The surface this nanobody covers on the PadR N-terminal domain-containing transcription regulator is almost all helix. A stretch near the start of the target chain lies beside a long helix near its end, and together they present hydrophobic side chains among several acidic ones. Every structure here is a model, and every change in binding is a prediction, not a measurement.

The target sequence is: MNVQFKKGVLELVVLEEIKKTDQYGYELSQNIGKHLSIADGTLYPMLRRLVKEGVLETYSGKESSGPARKYYKITDSGKIHLEALKVEWRELVSAVERLISEKEG

The starting nanobody is: QVQLVESGGGLVQPGGSLRLSCVASGFTLTRYSVNWFRQAPGKEREFVAGVAVDDDDTYYADSVKGRFTVSRDDAKNTVYLQMNSLKPEDTGVYYCKRYRTFFSSSLWGQGTQVTVSS

Computed backbone of the complex, before any changes:
């Protein structure tokens, strides 16, 4: 599988999860891990890059008890980027499904 | 080779204007979302403004809203940043960046220097 395609899929999934709810890194790793295998060595560099690129922002937060944690939140520009990735994904899937559903002729 | 090249930076007085250009070669820029970033000495790169893959959606950092405008010229394969009412705090190296797609990586330009001082 093309390395750029894999990275795009992982980025889409990460951003969609954070859009659903702001999360800290460990929580995000666990939630994505229910569906996809992703190494911490892949996830955390991606999160840092997405913050530098203005897609994500961070804040310190504390749950009911325990240490303060770095939460990731999707920015407005990040939501626009996520929607562009989702549109591209849906177009790709639609094109493939049309081809594999055609009668052999 | 694919690349982005910024130009139009320079020295300008407070209150002045500059227009930056980000020209793409080796690919079609309208197929990508493009952001402008800036970096002052000793600071991290920060988001300034951007245009979505369709050019109806532009977005701006709070510090530049109302002063900066992003636009796209598809015929010239170029994204512009019009900077008005410039302030000393706008000083820095300005970079353009195309965002990734499923089949293409993100790409940064080399940057153009903007200096706002009296």
């Amino acid at each position: 599988m093309n390395v750029q395609f894999k990275k795009g899929v992982l980025e889409l999934v990460v951003l969609e999860e954070i859009k659903k709810t702001d999360q800290y890194g460990y929580e995000l790793s666990q939630n994505i891990g229910k569906h996809l295998s992703i190494a911490d060595g892949t996830l955390y560099p991606m999160l840092r890059r997405l913050v530098k690129e203005g897609v994500l922002e961070t804040y310190s937060g504390k749950e009911s008890s325990g240490p303060a944690r770095k939460y990731y939140k999707i920015t407005d520009s990040g939501k626009i980027h996520l929607e562009a990735l989702k549109v591209e994904w849906r177009e790709l899937v639609s094109a493939v499904e049309r081809l594999i559903s055609e009668k052999e002729g | 080779q694919v690349q982005l090249v910024e130009s139009g930076g320079g020295l300008v007085q407070p209150g002045g204007s500059l227009r930056l250009s980000c020209v793409a070669s080796g690919f079609t820029l309208t197929r990508y979302s493009v952001n402008w970033f800036r970096q002052a000495p000793g600071k991290e790169r920060e988001f300034v403004a951007g245009v979505a893959v369709d050019d109806d959606d532009t977005y701006y950092a709070d510090s530049v809203k109302g002063r900066f405008t992003v636009s796209r010229d598809d015929a010239k394969n170029t994204v512009y940043l019009q900077m008005n009412s410039l302030k000393p705090e706008d000083t820095g190296v300005y970079y353009c960046k195309r965002y990734r797609t499923f089949f293409s990586s993100s790409l940064w330009g080399q940057g153009t220097q903007v200096t706002v001082s009296s």

Numbering runs sequentially along each chain, not by an antibody scheme. Residues belong to the binder unless I assign them to the target. Each variant is built on and compared with the best design so far, the template.

We begin with S104V in CDR3, where the serine only brushes target Q4. The predicted call is that it reduces binding. The variant cannot be placed reliably on the target, which so faint a contact does not explain; perhaps a branched side chain disturbs the loop.

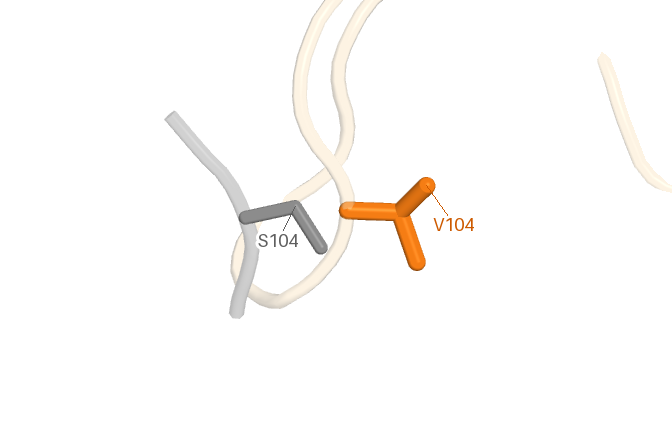
S104V, with no target residue near enough to draw; in these close-ups the old side chain is gray, the new one orange and the target blue. These views use one predicted model apiece and draw its polar contacts as dashes; the discussion ignores those that don't recur across predictions.

Y59L/F102Y changes two aromatics. Y59 in CDR2 rests on target S77 and I80. F102 in CDR3 nestles among target F5, G8, V9, L12, L85, E88 and W89, with backbone hydrogen bonds to that F5 and E88. I'd call the pair a heavy loser for predicted binding. No dependable docking emerges. Burying a hydroxyl in that greasy pocket could be costly, but so could losing the ring at 59.

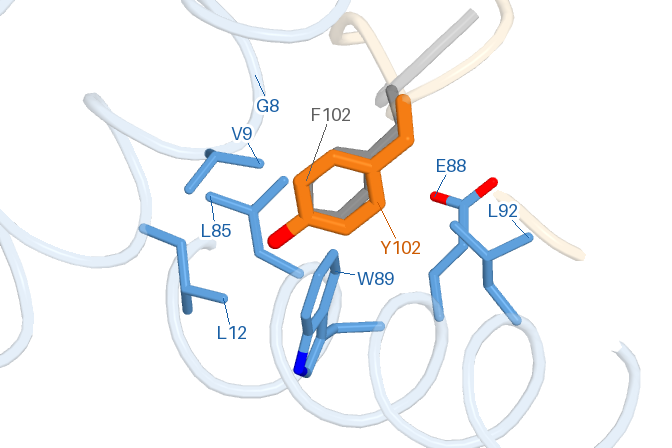
F102Y among target G8, V9, L12, L85, E88, W89 and L92.

Y99H alters a CDR3 tyrosine that lies against target V55 and H81 and hydrogen-bonds to the backbone of target E53. The binding outlook is likely negative. The model finds no convincing placement, possibly because histidine is too small and polar for this patch.

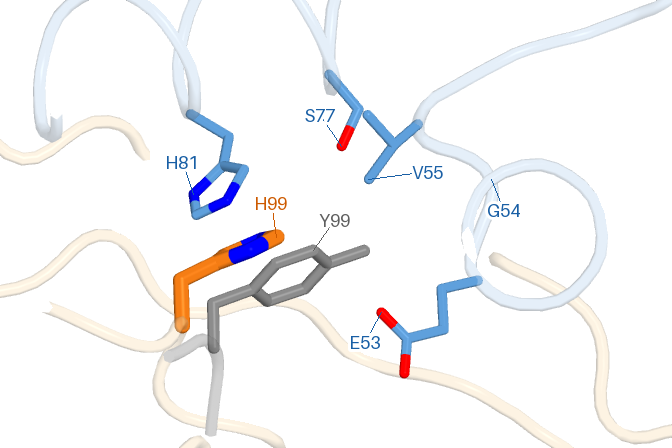
Y99H beside target E53, G54, V55, S77 and H81.

R100S removes a CDR3 arginine that hydrogen-bonds to target Q4 and runs along target K7, G8 and E11. Predicted binding is impaired, and the docking becomes uncertain. Serine presumably lacks the reach and charge to stand in.

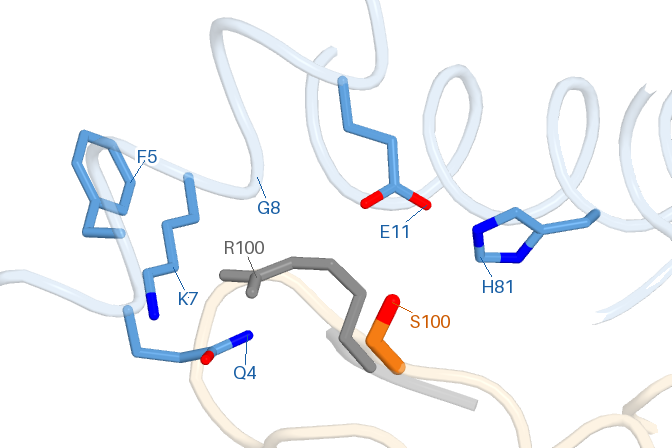
R100S with target Q4, F5, K7, G8, E11 and H81.

With V53T in CDR2, the valine only grazes target A84. The prediction is essentially no change in binding, so the template stays. Threonine, similar in shape, grazes the same alanine. Elsewhere, N35 and Y99 gain hydrogen bonds to target S77 and S106 gains one to target E53, while Y59 slips off that S77, all without net benefit.

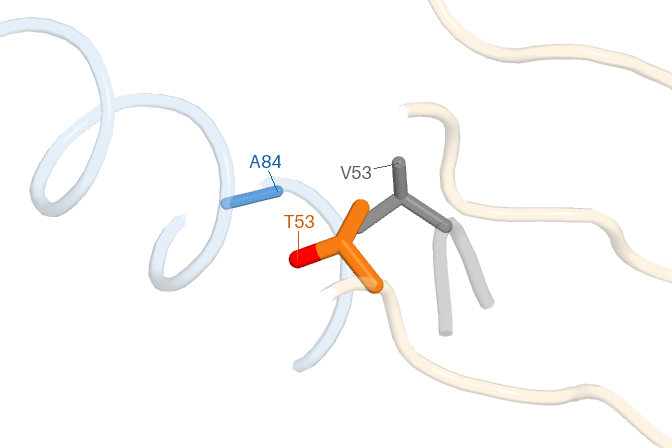
V53T next to target A84.

S104N returns to the serine that skims target Q4. I'd count it a loser for predicted binding, with no trustworthy complex to inspect. Since both a polar and a nonpolar replacement fare poorly, I suspect the loop prefers a small residue here.

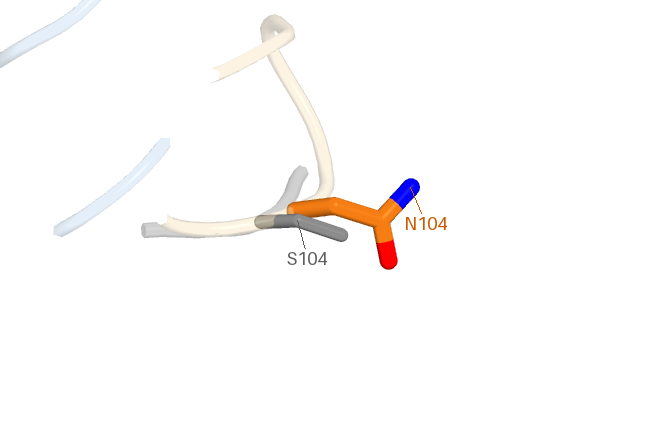
S104N, with no target residue close enough to show.

Y99F takes the hydroxyl off the ring that sits on target V55 and H81, and with it the bond to the target's E53 backbone. The binding outlook is likely positive, and this becomes the template. Phenylalanine keeps both ring contacts, and N35 gains a hydrogen bond to target S77. The hydrophobic ring seems to be what matters, and the hydroxyl may not have repaid the cost of shedding its water.

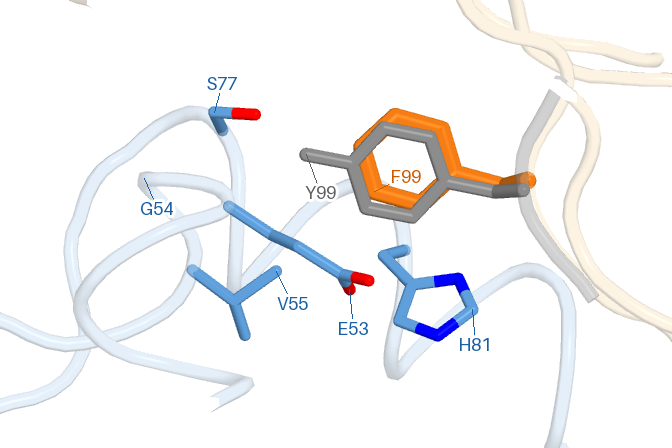
Y99F with target E53, G54, V55, S77 and H81.

Y59G/F99L removes both the ring on target S77 and I80 and the ring on target V55 and H81. Modelled binding is severely impaired. No reliable arrangement is found. Both swaps give up packing surface, though I cannot divide the blame.

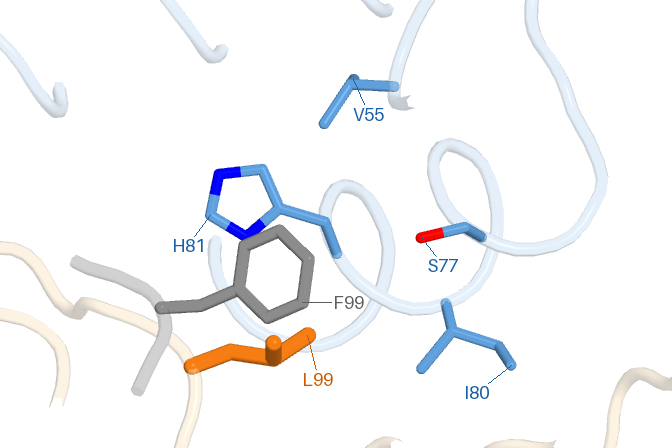
F99L near target V55, S77, I80 and H81.

S106D puts an acid in CDR3 where serine makes only glancing contact with target E53. The predicted call is reduced binding. The aspartate sits close to that glutamate, F37 and K97 lose their packing against it, and R100 approaches the like-charged target R49. S33 gains contact with target I80, and Y59 shifts from target S77 to D76. Charge repulsion is a plausible cost in this setting.

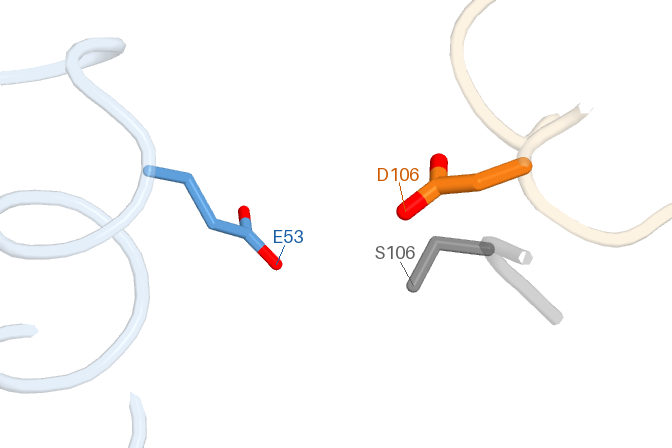
S106D beside target E53.

R100P replaces the arginine that bonds to target Q4 and lies along target K7 and E11. I'd call it a major loser for predicted binding. The model cannot settle on a docking; proline probably adds backbone strain to the loss of the long, charged side chain.

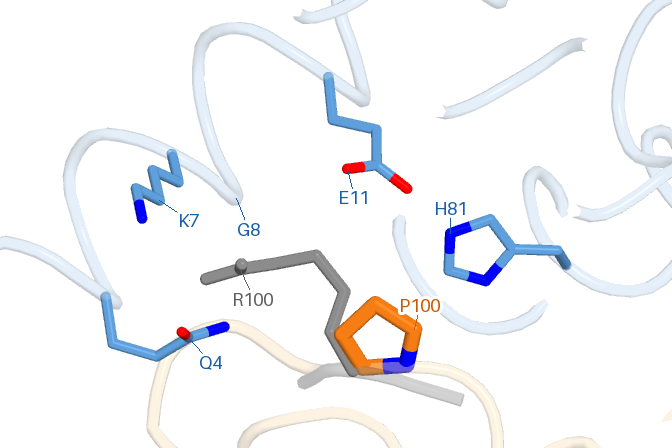
R100P with target Q4, K7, G8, E11 and H81.

S33G/S106D combines the same aspartate swap near target E53 with a change in CDR1, where S33 lightly touches target I80 and A84. The binding outlook is likely positive, and both swaps enter the template. Glycine stays in light contact, D106 still faces the like charge, and the F37, K97 and Y59 contacts lost with S106D alone are lost again. Now, however, framework F47 settles on target D76 and I80, and V53 reaches target V87. Since S106D alone lost ground, the glycine makes the difference, perhaps by letting the binder seat closer to the long helix. Whether it would help without D106 is untested.

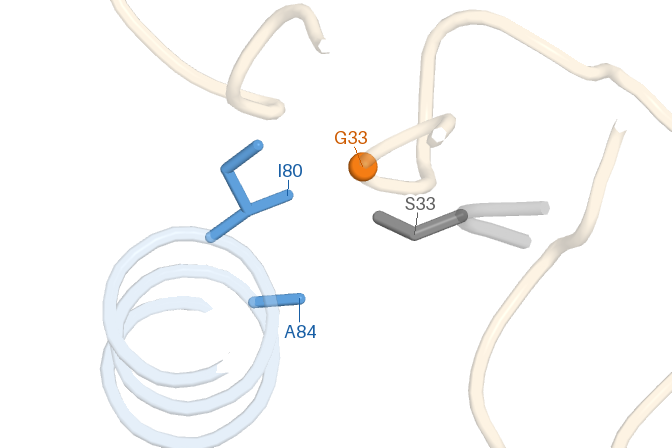
S33G opposite target I80 and A84.

Y59I changes a tyrosine that now spans target D76, K79 and I80. Predicted binding is badly impaired. Isoleucine keeps target D76 and I80 but misses K79, and F47 also loses target I80. The broad ring appears to support a whole patch that a compact aliphatic side chain cannot.

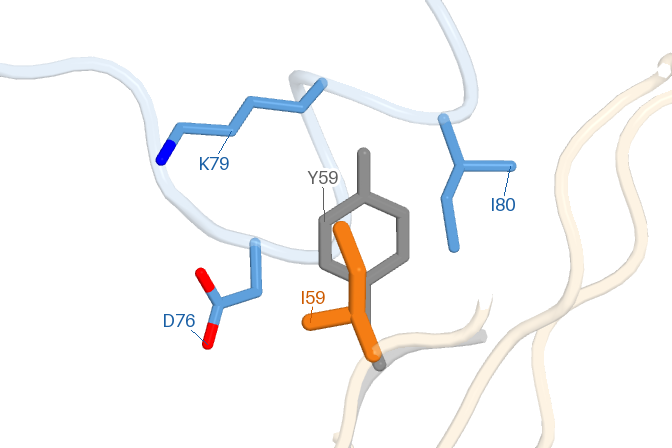
Y59I against target D76, K79 and I80.

R100L replaces an arginine that, in this template, forms salt bridges with target E11 and E53 while lying near target R49. The prediction is weaker binding. Leucine leans on target E11 and H81, and F37, K97 and W108 engage target E53, but F47 and V53 lose their hold on the long helix. Hydrophobic contact seems a poor substitute for a positive charge between those glutamates.

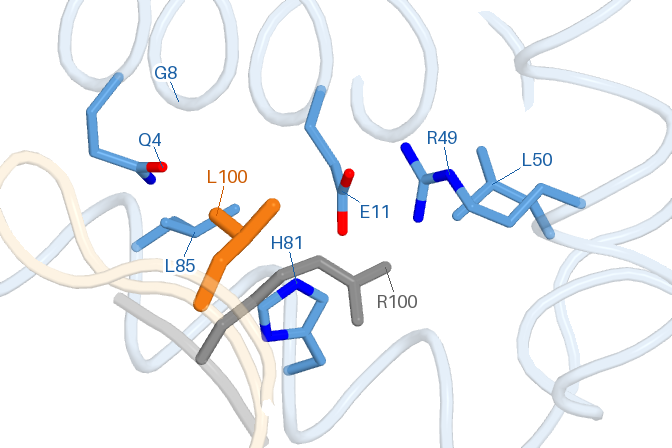
R100L among target Q4, G8, E11, R49, L50, H81 and L85.

V34T/G50E changes a CDR1 and a CDR2 residue, each at the fringe of target I80. I'd expect it to be a big loser for binding. No credible docking results. Glutamate may crowd the space glycine left open, near the acidic target D76, or threonine may unsettle the nanobody's core.

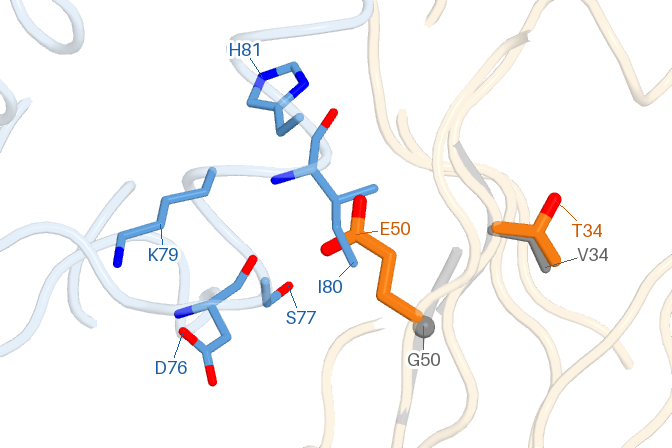
G50E and V34T laid onto the earlier design's pose, with target D76, S77, K79, I80 and H81.

Y59W/F99L enlarges the ring on target D76, K79 and I80 and removes the one on target V55 and H81. The binding outlook is likely very negative, and the placement is unreliable. Tryptophan may be too bulky, but F99L appeared in another steep decline, so neither can be singled out.

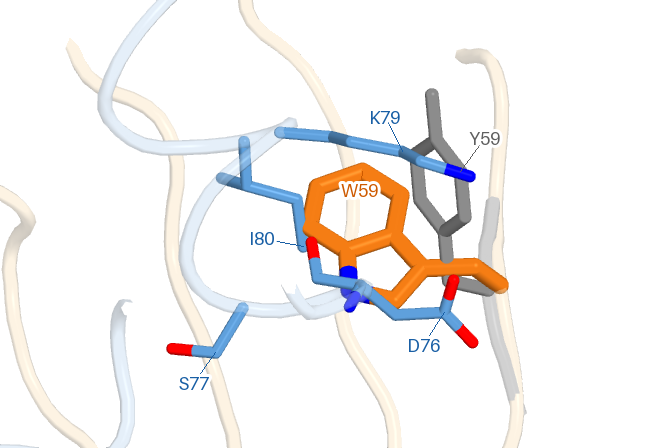
Y59W laid onto the earlier design's pose, with target D76, S77, K79 and I80.

F99Y/D106E restores the hydroxyl to the ring on target V55 and H81 and lengthens the acid near target E53. Modelled binding is impaired. Tyrosine keeps the ring contacts, E106 makes no lasting contact, and F103 gains a backbone hydrogen bond to target E88. This fits the earlier preference for phenylalanine, though the glutamate may contribute.

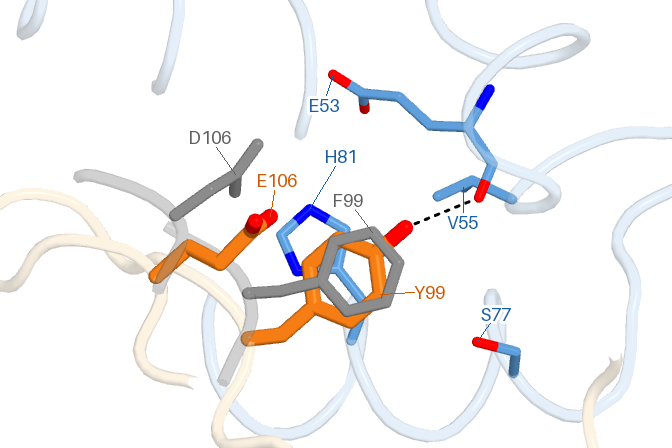
F99Y/D106E with target E53, V55, S77 and H81.

T101G strips a CDR3 threonine that rests on and hydrogen-bonds to target E88, while its backbone bonds to target Q4. The predicted call is enhanced binding, and the swap joins the template. Glycine merely skims target Q4, L85 and E88, so the contacts do not explain the gain. Added backbone freedom might let its neighbors R100 and F102 sit more comfortably.

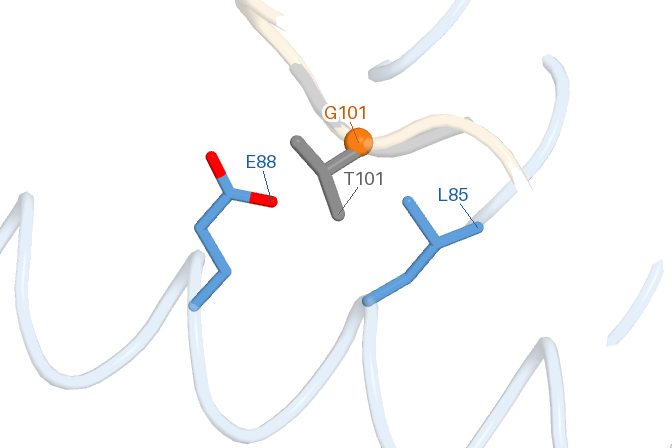
T101G near target L85 and E88.

S105P changes another CDR3 serine at the edge of target Q4. I'd call it neutral for predicted binding, and it is not kept. Proline has no persistent target contact, suggesting this position contributes little.

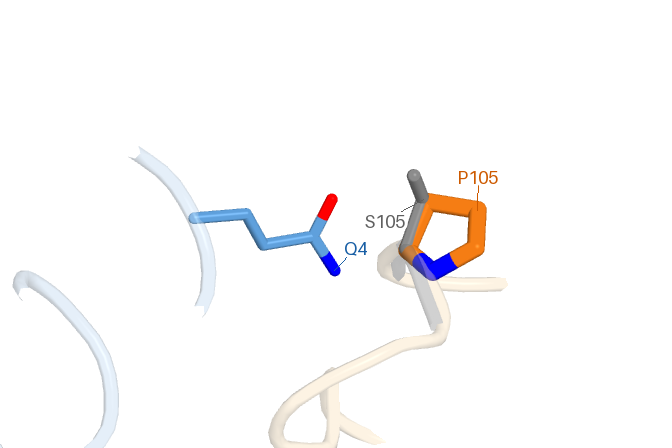
S105P near target Q4.

F103L shrinks the CDR3 ring that lies on target F5 and L92. The binding outlook is likely neutral, and the template stands. Leucine only brushes target E88, but F102 picks up target L92, which may compensate.

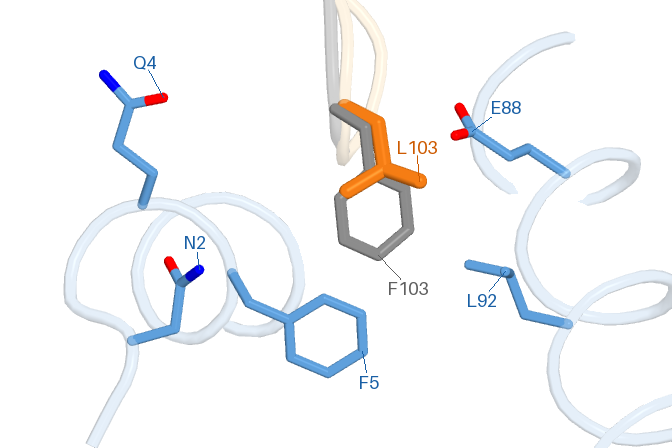
F103L with target N2, Q4, F5, E88 and L92.

The best design overall carries S33G/Y99F/T101G/S106D. Its predicted binding is far better than the starting nanobody's, though the modelled interface is only moderately certain.

Its sequence is: QVQLVESGGGLVQPGGSLRLSCVASGFTLTRYGVNWFRQAPGKEREFVAGVAVDDDDTYYADSVKGRFTVSRDDAKNTVYLQMNSLKPEDTGVYYCKRFRGFFSSDLWGQGTQVTVSS

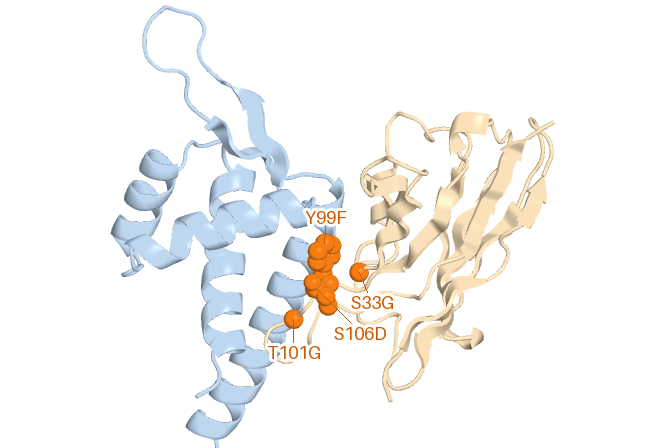
The final complex, target pale blue and binder pale orange, with side chains that differ from the start as orange spheres.

For this target, the predictions favor an aromatic CDR3 with a positive charge at its center. F102 fills the pocket formed by target F5, G8, V9, L85, E88 and W89, although it was never changed alone. Phenylalanine is preferred to tyrosine or histidine at 99, on target V55 and H81. Arginine at 100, bridging target E11 and E53, beats serine, leucine and proline. Along the long helix, Y59 covers target D76, K79 and I80, flanked by F47, N35 and V53.

The predictions also favor small residues around these anchors: glycine at 101, serine at 104, and glycine at 33 in company with D106. Positions 53, 103 and 105 tolerate the swaps tried. What they counsel against is shrinking the ring at 59, removing the charge at 100, enlarging 104, combining V34T with G50E, or placing an acid beside target E53 without the accompanying glycine at 33.